Antibody variants against a molybdopterin oxidoreductase

The target was a molybdopterin oxidoreductase from the Terrabacteria group, possibly a single domain of it.

Target sequence: MGEGTPVLLQTIVEFEGKGFFNPQMLDLRYVVPANRTTGMLYFRAGSTISSLVNVSILRNGQVLRYFPVAADSAIHVSLAIVEEHPAGTVLDVCVAGEGSGLLILDLGYLEV

Starting antibody Fv, numbered sequentially along its heavy (H:) and light (L:) chains: VH: EVQLVESGGGLVQPGGSLRLSCAASGFDLSDYFIHWVRQAPGKGLEWVAYIFTAIGITSYADSVKGRFTISADTSKNTAYLQMNSLRAEDTAVYYCARFEYGRPTGLDYWGQGTLVTVSS VL: DIQMTQSPSSLSASVGDRVTITCRASQSISSNLAWYQQKPGKAPKLLIYSADLLESGVPSRFSGSRSGTDFTLTISSLQPEDFATYYCQQMYSSDATFGQGTKVEIK

Backbone model:
């Protein structure tokens, strides 16, 4: 996985939580293009919400990874080894939390 | 069949320690929160702590912070509540219960409880 | 902390009566409320999840509703096996607090 095309997915969303135990799907879907294989390079998130939020990455509707973000903070996770996702794979983002605030999401993919 | 079985309760003096176990069967802990809920004699239910083993997130009631530690061993499919610096007001039946992350709100399965008595 | 104020603390009723129990949250919790039944010496049993969804195996005489921060458990026609203590619980915040309980006694 040396060369490839980086794909960056960035958004700032207003988030109104339905509770820490009740994840909500965001409109931030990525579908692996035909004739490509994709790996996730990094996950970066910031939250202005005053309590813990849990960000989930879903692969074809099932949880792949969790990325908890502490109150009023930000994380960056570099992914050294990630399962490669074949063409047609759907990756979604869910967030669970209480209260309201802004979420800043920056996801990096590498298509090969 | 889903089951939760608590163990490790007993009589202990103030300032003492106990470790409670919540053995789970019929499901994998990895997608669940395990809650501890206690009930003092003749009193209502009081939430104590939970653990979400998938990401190691824990939470504690203010009344037990710094004294109790919740943990899990996924190889044994078991959650634990380490209780230190016990006080008379910690006397209660301790239940463990589960919640599947992402499902509608409610603790759907409960153990039968284990009694902890803190007395001189 | 989210406080859950449950009322009444106890009530007496006859078989066949309609019984209502209320629970008020100190702030908005959306629909993140559960109702439990507990009989003496037994573990609590989930009745209603997410404010108004009936748990599998629970009789249809039980129902839940929400109006803002007020939540109601209703038993449409009380049966002998329904004499128990009922609790609400919020699971909106990470603290998952309970109401104080309502004891339903035979008149």
């Amino acid at each position: 996985m040396g060369e490839g095309t980086p794909v960056l997915l960035q958004t700032i969303v207003e988030f109104e939580g339905k509770g820490f135990f009740n994840p909500q799907m965001l409109d931030l879907r990525y579908v692996v293009p035909a004739n490509r294989t994709t790996g996730m390079l990094y996950f970066r998130a910031g939250s202005t919400i005053s309590s813990l939020v849990n960000v989930s990455i879903l692969r074809n509707g099932q949880v792949l990874r969790y990325f908890p973000v502490a109150a009023d903070s930000a994380i960056h996770v570099s992914l050294a080894i990630v399962e490669e996702h074949p063409a047609g794979t759907v990756l979604d983002v869910c967030v669970a939390g209480e209260g309201s605030g802004l979420l800043i999401l920056d996801l990096g993919y590498l298509e090969v | 069949e889903v089951q939760l079985v608590e163990s490790g309760g007993g009589l202990v003096q103030p300032g003492g320690s106990l470790r409670l176990s919540c053995a789970a069967s019929g499901f994998d802990l990895s997608d669940y929160f395990i809650h501890w809920v206690r009930q003092a004699p003749g009193k209502g239910l009081e939430w104590v702590a939970y653990i979400f083993t998938a990401i190691g997130i824990t939470s504690y009631a203010d009344s037990v912070k710094g004294r109790f530690t919740i943990s899990a061993d996924t190889s044994k499919n078991t959650a634990y509540l380490q209780m230190n610096s016990l006080r008379a007001e910690d006397t209660a039946v301790y239940y463990c219960a589960r919640f599947e992350y992402g499902r509608p709100t409610g603790l759907d399965y409960w153990g039968q409880g284990t009694l902890v008595t803190v007395s001189s | 902390d989210i406080q859950m104020t449950q009322s009444p603390s106890s009530l007496s009723a006859s078989v066949g009566d309609r019984v209502t129990i209320t629970c008020r949250a100190s702030q908005s919790i959306s629909s993140n409320l559960a109702w439990y039944q507990q009989k003496p010496g037994k573990a609590p049993k989930l009745l209603i999840y997410s404010a108004d969804l009936l748990e599998s195996g629970v009789p249809s005489r039980f129902s839940g509703s929400r109006s803002g921060t007020d939540f109601t458990l209703t038993i449409s026609s009380l049966q002998p096996e329904d004499f128990a203590t009922y609790y609400c619980q919020q699971m909106y915040s990470s603290d998952a607090t309970f109401g104080q309980g309502t004891k339903v006694e035979i008149k």

Every structure and every statement about binding here came from computational prediction, not measurement.

1. H:p.Phe52Arg was predicted to be very harmful. In the starting design, H:Phe52 in CDR-H2 lay against Tyr66 on a target strand (residues without a prefix are the target's). With arginine, the antibody could not be placed reliably. A flexible, charged side chain was probably a poor substitute for a flat ring beside that tyrosine, and the starting design remained the current lead.

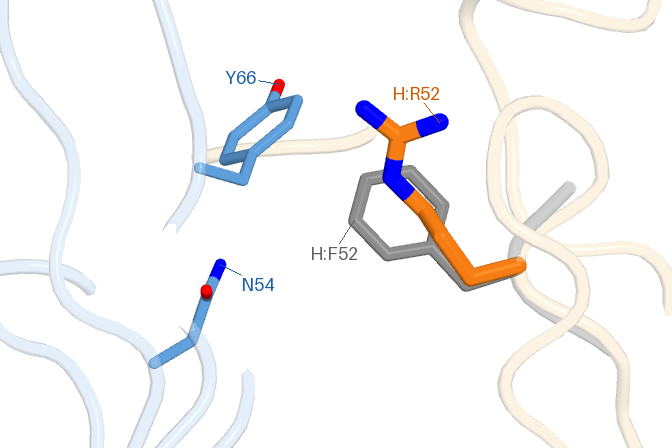
H:p.Phe52Arg near Asn54 and Tyr66, superimposed on the earlier pose, with the old side chain in gray, the new one in orange and target residues in blue. These views use one predicted model apiece and draw its polar contacts as dashes; the text follows the consensus of the predictions, so the two can differ.

2. With H:p.Phe33Trp, predicted affinity was far lower. H:Phe33 in CDR-H1 had nestled against Phe20 and Phe21, neighbours in a target loop. Tryptophan preserved the aromatic character, yet no dependable binding mode emerged. Its larger double ring may simply not have fitted the space.

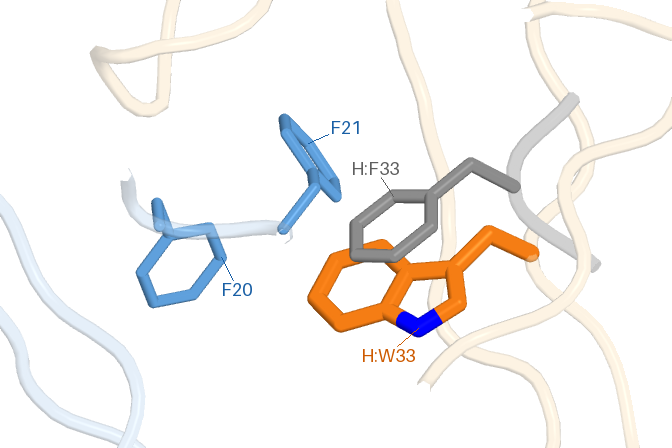
H:p.Phe33Trp beside the target's Phe20 and Phe21.

3. H:p.Tyr50Lys + L:p.Tyr92Arg scored far below the current lead. H:Tyr50 in CDR-H2 had rested on Phe21. L:Tyr92 in CDR-L3 had lain along Lys18, Gly19 and Glu98, hydrogen bonding to the Gly99 backbone and, backbone to backbone, with Phe20. The variant's position on the target was uncertain. Positive charges might suit neither the greasy Phe21 nor the neighbourhood of Lys18, but the two effects could not be separated.

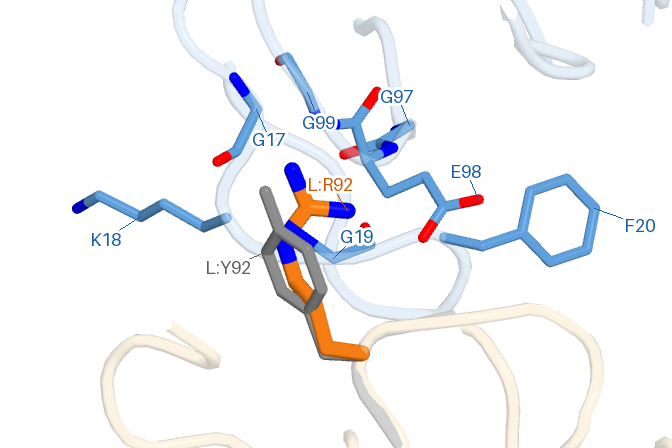
L:p.Tyr92Arg, overlaid on the earlier pose, with target residues including Lys18, Gly19, Phe20 and Glu98.

4. The modelled interface deteriorated sharply with H:p.Phe33Glu. The ring that had met Phe20 and Phe21 gave way to a carboxylate, and the prediction settled on no clear pose. Burying a charge costs it its surrounding water, and two phenylalanines would presumably offer little in return.

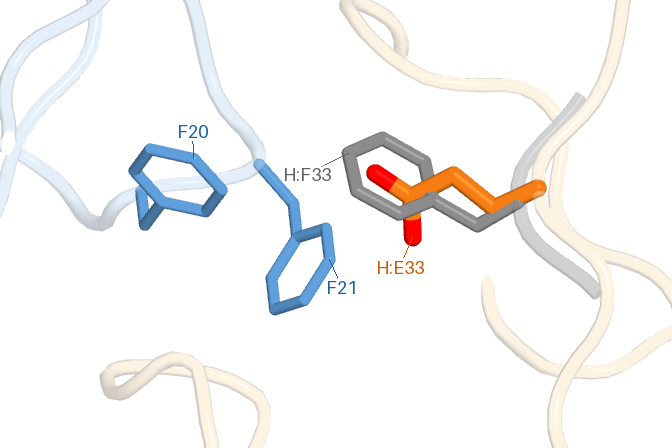
H:p.Phe33Glu, placed in the earlier pose, next to Phe20 and Phe21.

5. H:p.His35Gly + H:p.Tyr101Leu was predicted to be harmful. H:His35 in CDR-H1 had only grazed Phe21, whereas H:Tyr101 in CDR-H3 had spanned Phe21, Pro23, Tyr66 and Ala96 and made a hydrogen bond to Asn54. No trustworthy complex resulted. Leucine has neither ring nor hydroxyl, making it the more obvious suspect, although glycine could also have left a cavity or loosened the antibody.

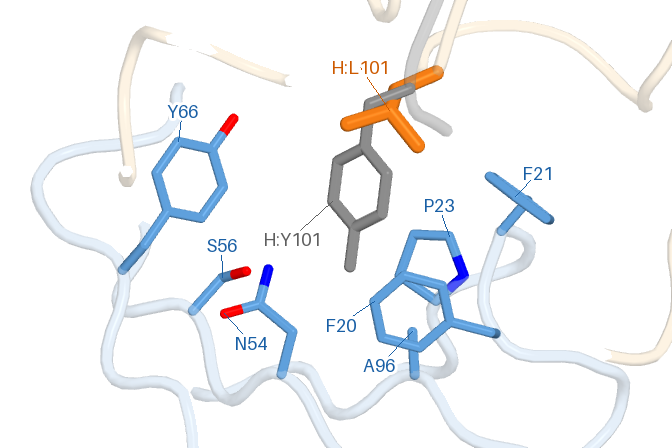
H:p.Tyr101Leu, superimposed on the earlier pose, among Phe21, Pro23, Asn54, Tyr66 and Ala96.

6. H:p.Thr105Pro + L:p.Asp95Arg scored above the starting design and became the current lead. Neither position, in CDR-H3 and CDR-L3 respectively, touched the target consistently before or after. Elsewhere, H:Ile57 lost its contact with Leu52, and H:Tyr101 its contact with Phe21, so the contacts did not explain the gain. Proline might have stiffened its loop, or the charge reversal might have altered how the loops sat together. Both mutations were carried forward.

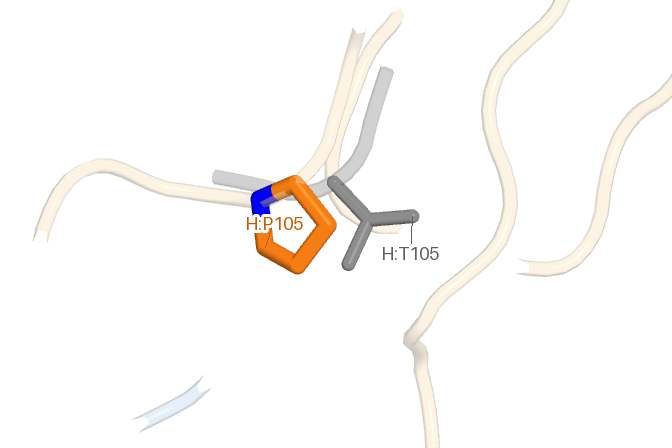
H:p.Thr105Pro, with no target residue near enough to be drawn.

7. For H:p.Tyr50Ala + H:p.Tyr101His, predicted affinity was lower than the current lead's. Alanine no longer reached Phe21, although H:His35 now leaned on that ring. Histidine at H:101 kept Tyr66 but gave up Pro23, Ala96 and the hydrogen bond to Asn54. Both replacements were smaller than tyrosine and probably left the interface underfilled, though the share due to each was unknown.

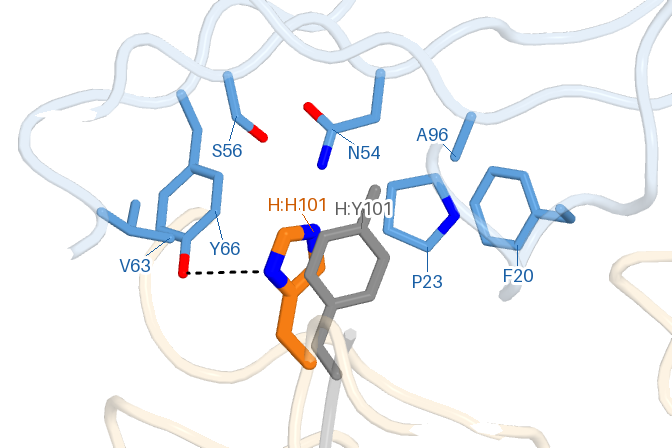
H:p.Tyr101His with target residues including Pro23, Asn54, Tyr66 and Ala96.

8. L:p.Ser30Asp improved the modelled interface. Serine at this CDR-L1 position had merely brushed Lys18, and aspartate formed a salt bridge with it. Unlike the carboxylate tried at H:33, this one had an oppositely charged partner, which most likely accounted for the gain. The variant became the current lead.

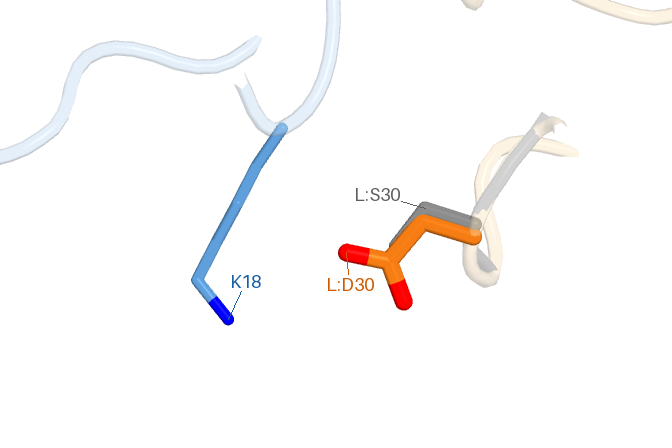
L:p.Ser30Asp and the target's Lys18.

9. H:p.Tyr101Leu, this time alone, was predicted to be very harmful. Leucine still touched Pro23 and Tyr66, but the contact with Ala96 and the hydrogen bond to Asn54 disappeared. Histidine had lost the same interactions in variant 7. Neither a hydrophobic side chain nor a small ring therefore seemed sufficient, and the site apparently favored tyrosine's long reach and polar tip.

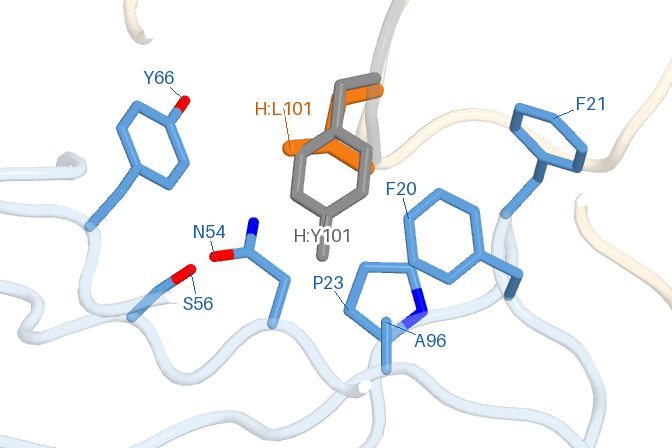
H:p.Tyr101Leu with Pro23, Asn54, Tyr66 and Ala96 among the surrounding target residues.

10. H:p.Gly102Lys + L:p.Tyr92Leu scored far below the current lead. H:Gly102 in CDR-H3 had sat just within reach of Phe21 and Pro23, while L:Tyr92 had kept its packing and hydrogen bonds around Lys18, Phe20 and Glu98. The variant could not be positioned with any certainty. Lysine may have crowded the target loop, or leucine may have failed to replace the broad tyrosine ring. As in variant 3, the second mutation prevented a verdict on L:Tyr92 alone.

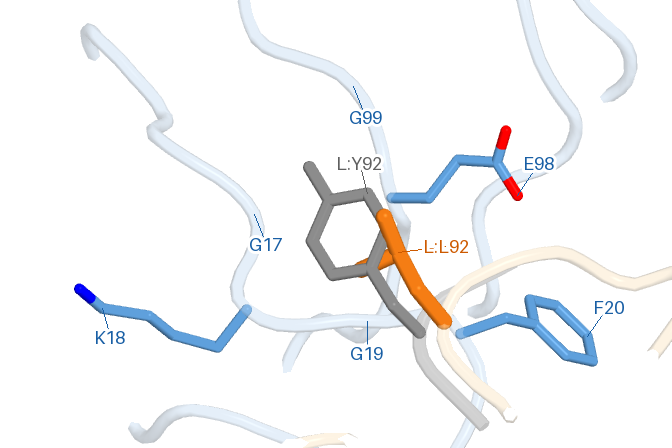
L:p.Tyr92Leu near Lys18, Gly19, Phe20 and Glu98.

11. Predicted affinity was higher with L:p.Ser93Asn, and this variant took over as the current lead. The CDR-L3 residue itself stayed marginal, with serine skimming Phe20, Phe21 and Glu98, and asparagine skimming Lys18 and Phe21. Around it, however, the backbones of L:Met91 and L:Tyr92 gained hydrogen bonds to Asn22, and H:Ile55 reached Phe20. Meanwhile H:Tyr101 left Ala96, L:Tyr92 left Gly19, and L:Asn32 lost its hydrogen bond to the Lys18 backbone. The benefit seemed to come indirectly, from a reseating of the target loop against the antibody.

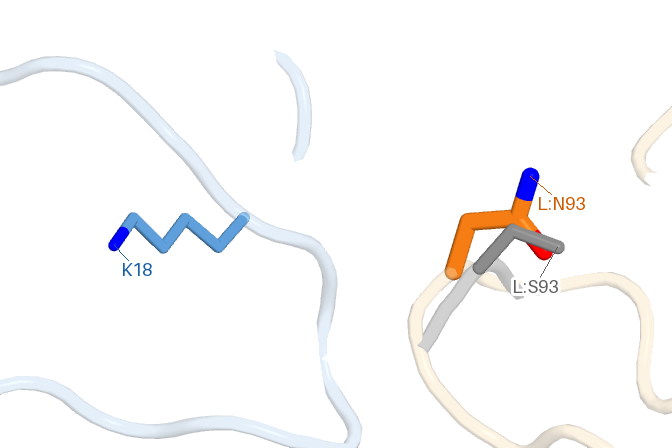
L:p.Ser93Asn near Lys18, with the previous binder superimposed on the new pose.

12. H:p.Pro105Ser made the modelled interface deteriorate severely. Proline had by then come into light contact with Phe21 and Asn22. Serine made no lasting contact, and although H:Tyr101 regained Ala96, the loss was large. Such slight contacts hardly explained it, and proline's restraint on the CDR-H3 backbone seemed a likelier reason. That would also fit the gain in variant 6, where proline replaced threonine, without showing that it acted alone there.

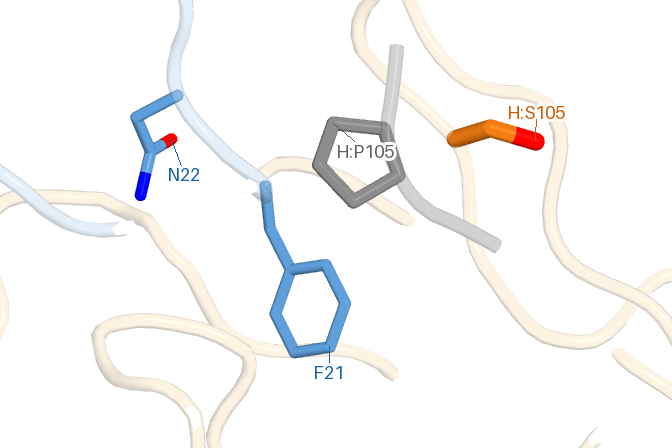
H:p.Pro105Ser beside Phe21 and Asn22.

13. H:p.Phe33Val was predicted to be harmful. Valine held on to Phe21 but not Phe20. H:His35 also lost Phe21, and H:Ile55 lost Phe20 and Asn54, while new contacts of H:Tyr101 with Phe21 and L:Tyr92 with Gly19 did not compensate. Taken with tryptophan and glutamate, this suggested that H:33 needed a nonpolar side chain of just about phenylalanine's size and shape.

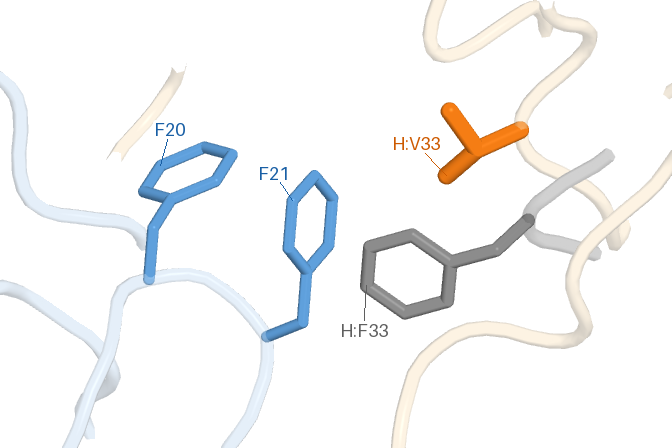
H:p.Phe33Val facing Phe20 and Phe21.

14. H:p.Phe52Val + L:p.Arg95Gly gave a much lower predicted affinity. Valine still met Tyr66, while glycine lost arginine's faint contact with Phe21. The heavy chain's contacts shifted: H:Phe33 and H:Ile55 lost Phe20, H:Ile55 also lost Asn54, and H:Tyr50, H:Ile57 and H:Tyr101 picked up Phe20, Pro68 and Ala96, respectively. A preference for a ring at H:52 would agree with variant 1, but removing the arginine could equally have unsettled CDR-L3.

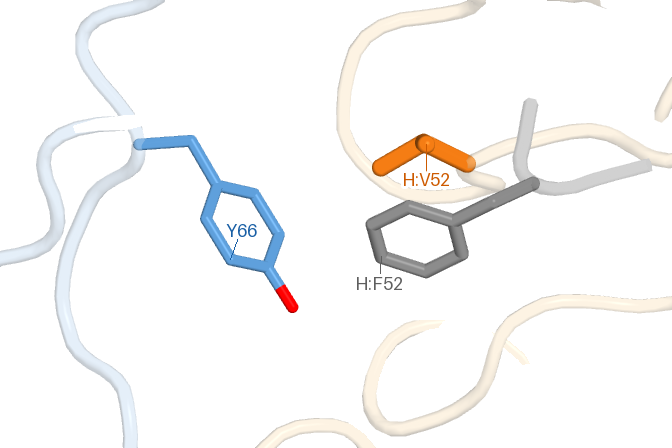
H:p.Phe52Val next to Tyr66.

15. H:p.Ala54Asp scored below the current lead. Both alanine and aspartate at this CDR-H2 position lay against Tyr66, so the contacts alone did not account for the decline. The likely cost was exchanging a small methyl group for a negative charge, pressed against an aromatic ring with no salt bridge to offset it.

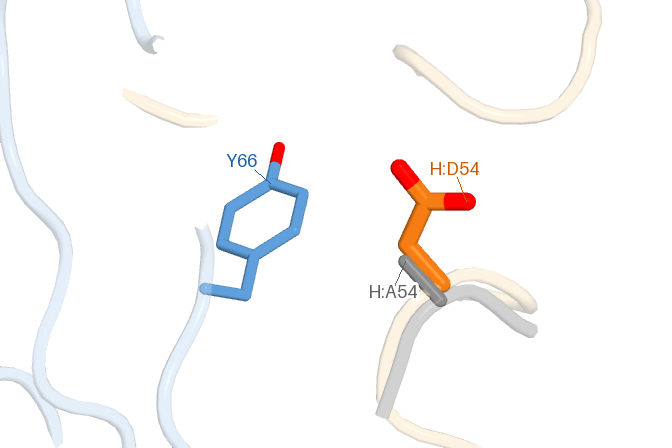
H:p.Ala54Asp alongside Tyr66.

16. H:p.Phe99Asn was predicted to be harmless, scoring about level with the current lead. Phenylalanine at this CDR-H3 position had pressed on Phe21, whereas asparagine scarcely reached it. Several other side chains already surrounded Phe21, which may have made this contact dispensable. With no gain, the mutation was not kept.

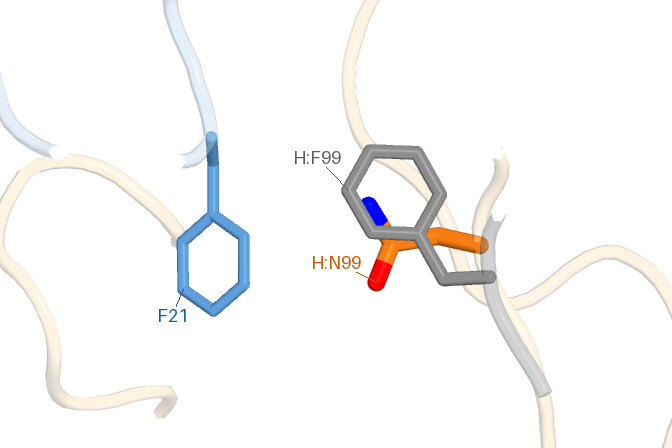
H:p.Phe99Asn near Phe21.

The best design overall was variant 11, carrying H:p.Thr105Pro + L:p.Ser30Asp + L:p.Ser93Asn + L:p.Asp95Arg. Its predicted affinity was far higher than that of the starting design, although confidence in its modelled interface was only moderate.

Final sequence: VH: EVQLVESGGGLVQPGGSLRLSCAASGFDLSDYFIHWVRQAPGKGLEWVAYIFTAIGITSYADSVKGRFTISADTSKNTAYLQMNSLRAEDTAVYYCARFEYGRPPGLDYWGQGTLVTVSS VL: DIQMTQSPSSLSASVGDRVTITCRASQSIDSNLAWYQQKPGKAPKLLIYSADLLESGVPSRFSGSRSGTDFTLTISSLQPEDFATYYCQQMYNSRATFGQGTKVEIK

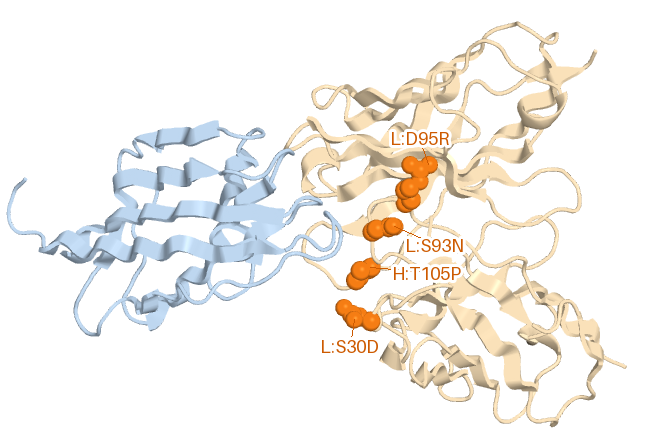
The whole final complex, with the target in pale blue, the binder in pale orange and side chains that differ from the start as orange spheres.

Against this target, the predictions favored nonpolar packing around two aromatic sites, the Phe20 and Phe21 loop and the strand residue Tyr66. At the loop, H:33 did best as phenylalanine, supported by H:His35, H:Tyr50 and L:Met91, while the ring at H:99 was dispensable. At Tyr66, they favored phenylalanine at H:52, a small uncharged residue at H:54, and tyrosine at H:101, which also reached Pro23 and hydrogen bonded to Asn54. H:Ile55 linked the two sites but was never varied.

Around that core, the predictions favored aspartate at L:30 opposite Lys18, proline at H:105, and asparagine at L:93, which came with backbone hydrogen bonds from CDR-L3 to Asn22. Keeping H:Tyr50, H:Gly102, L:Tyr92 and L:Arg95 also looked prudent, though each was changed only alongside another mutation. What they disfavored was placing unpartnered charges against the target's rings, enlarging or shrinking H:Phe33, shortening H:Tyr101, and giving up the proline in CDR-H3.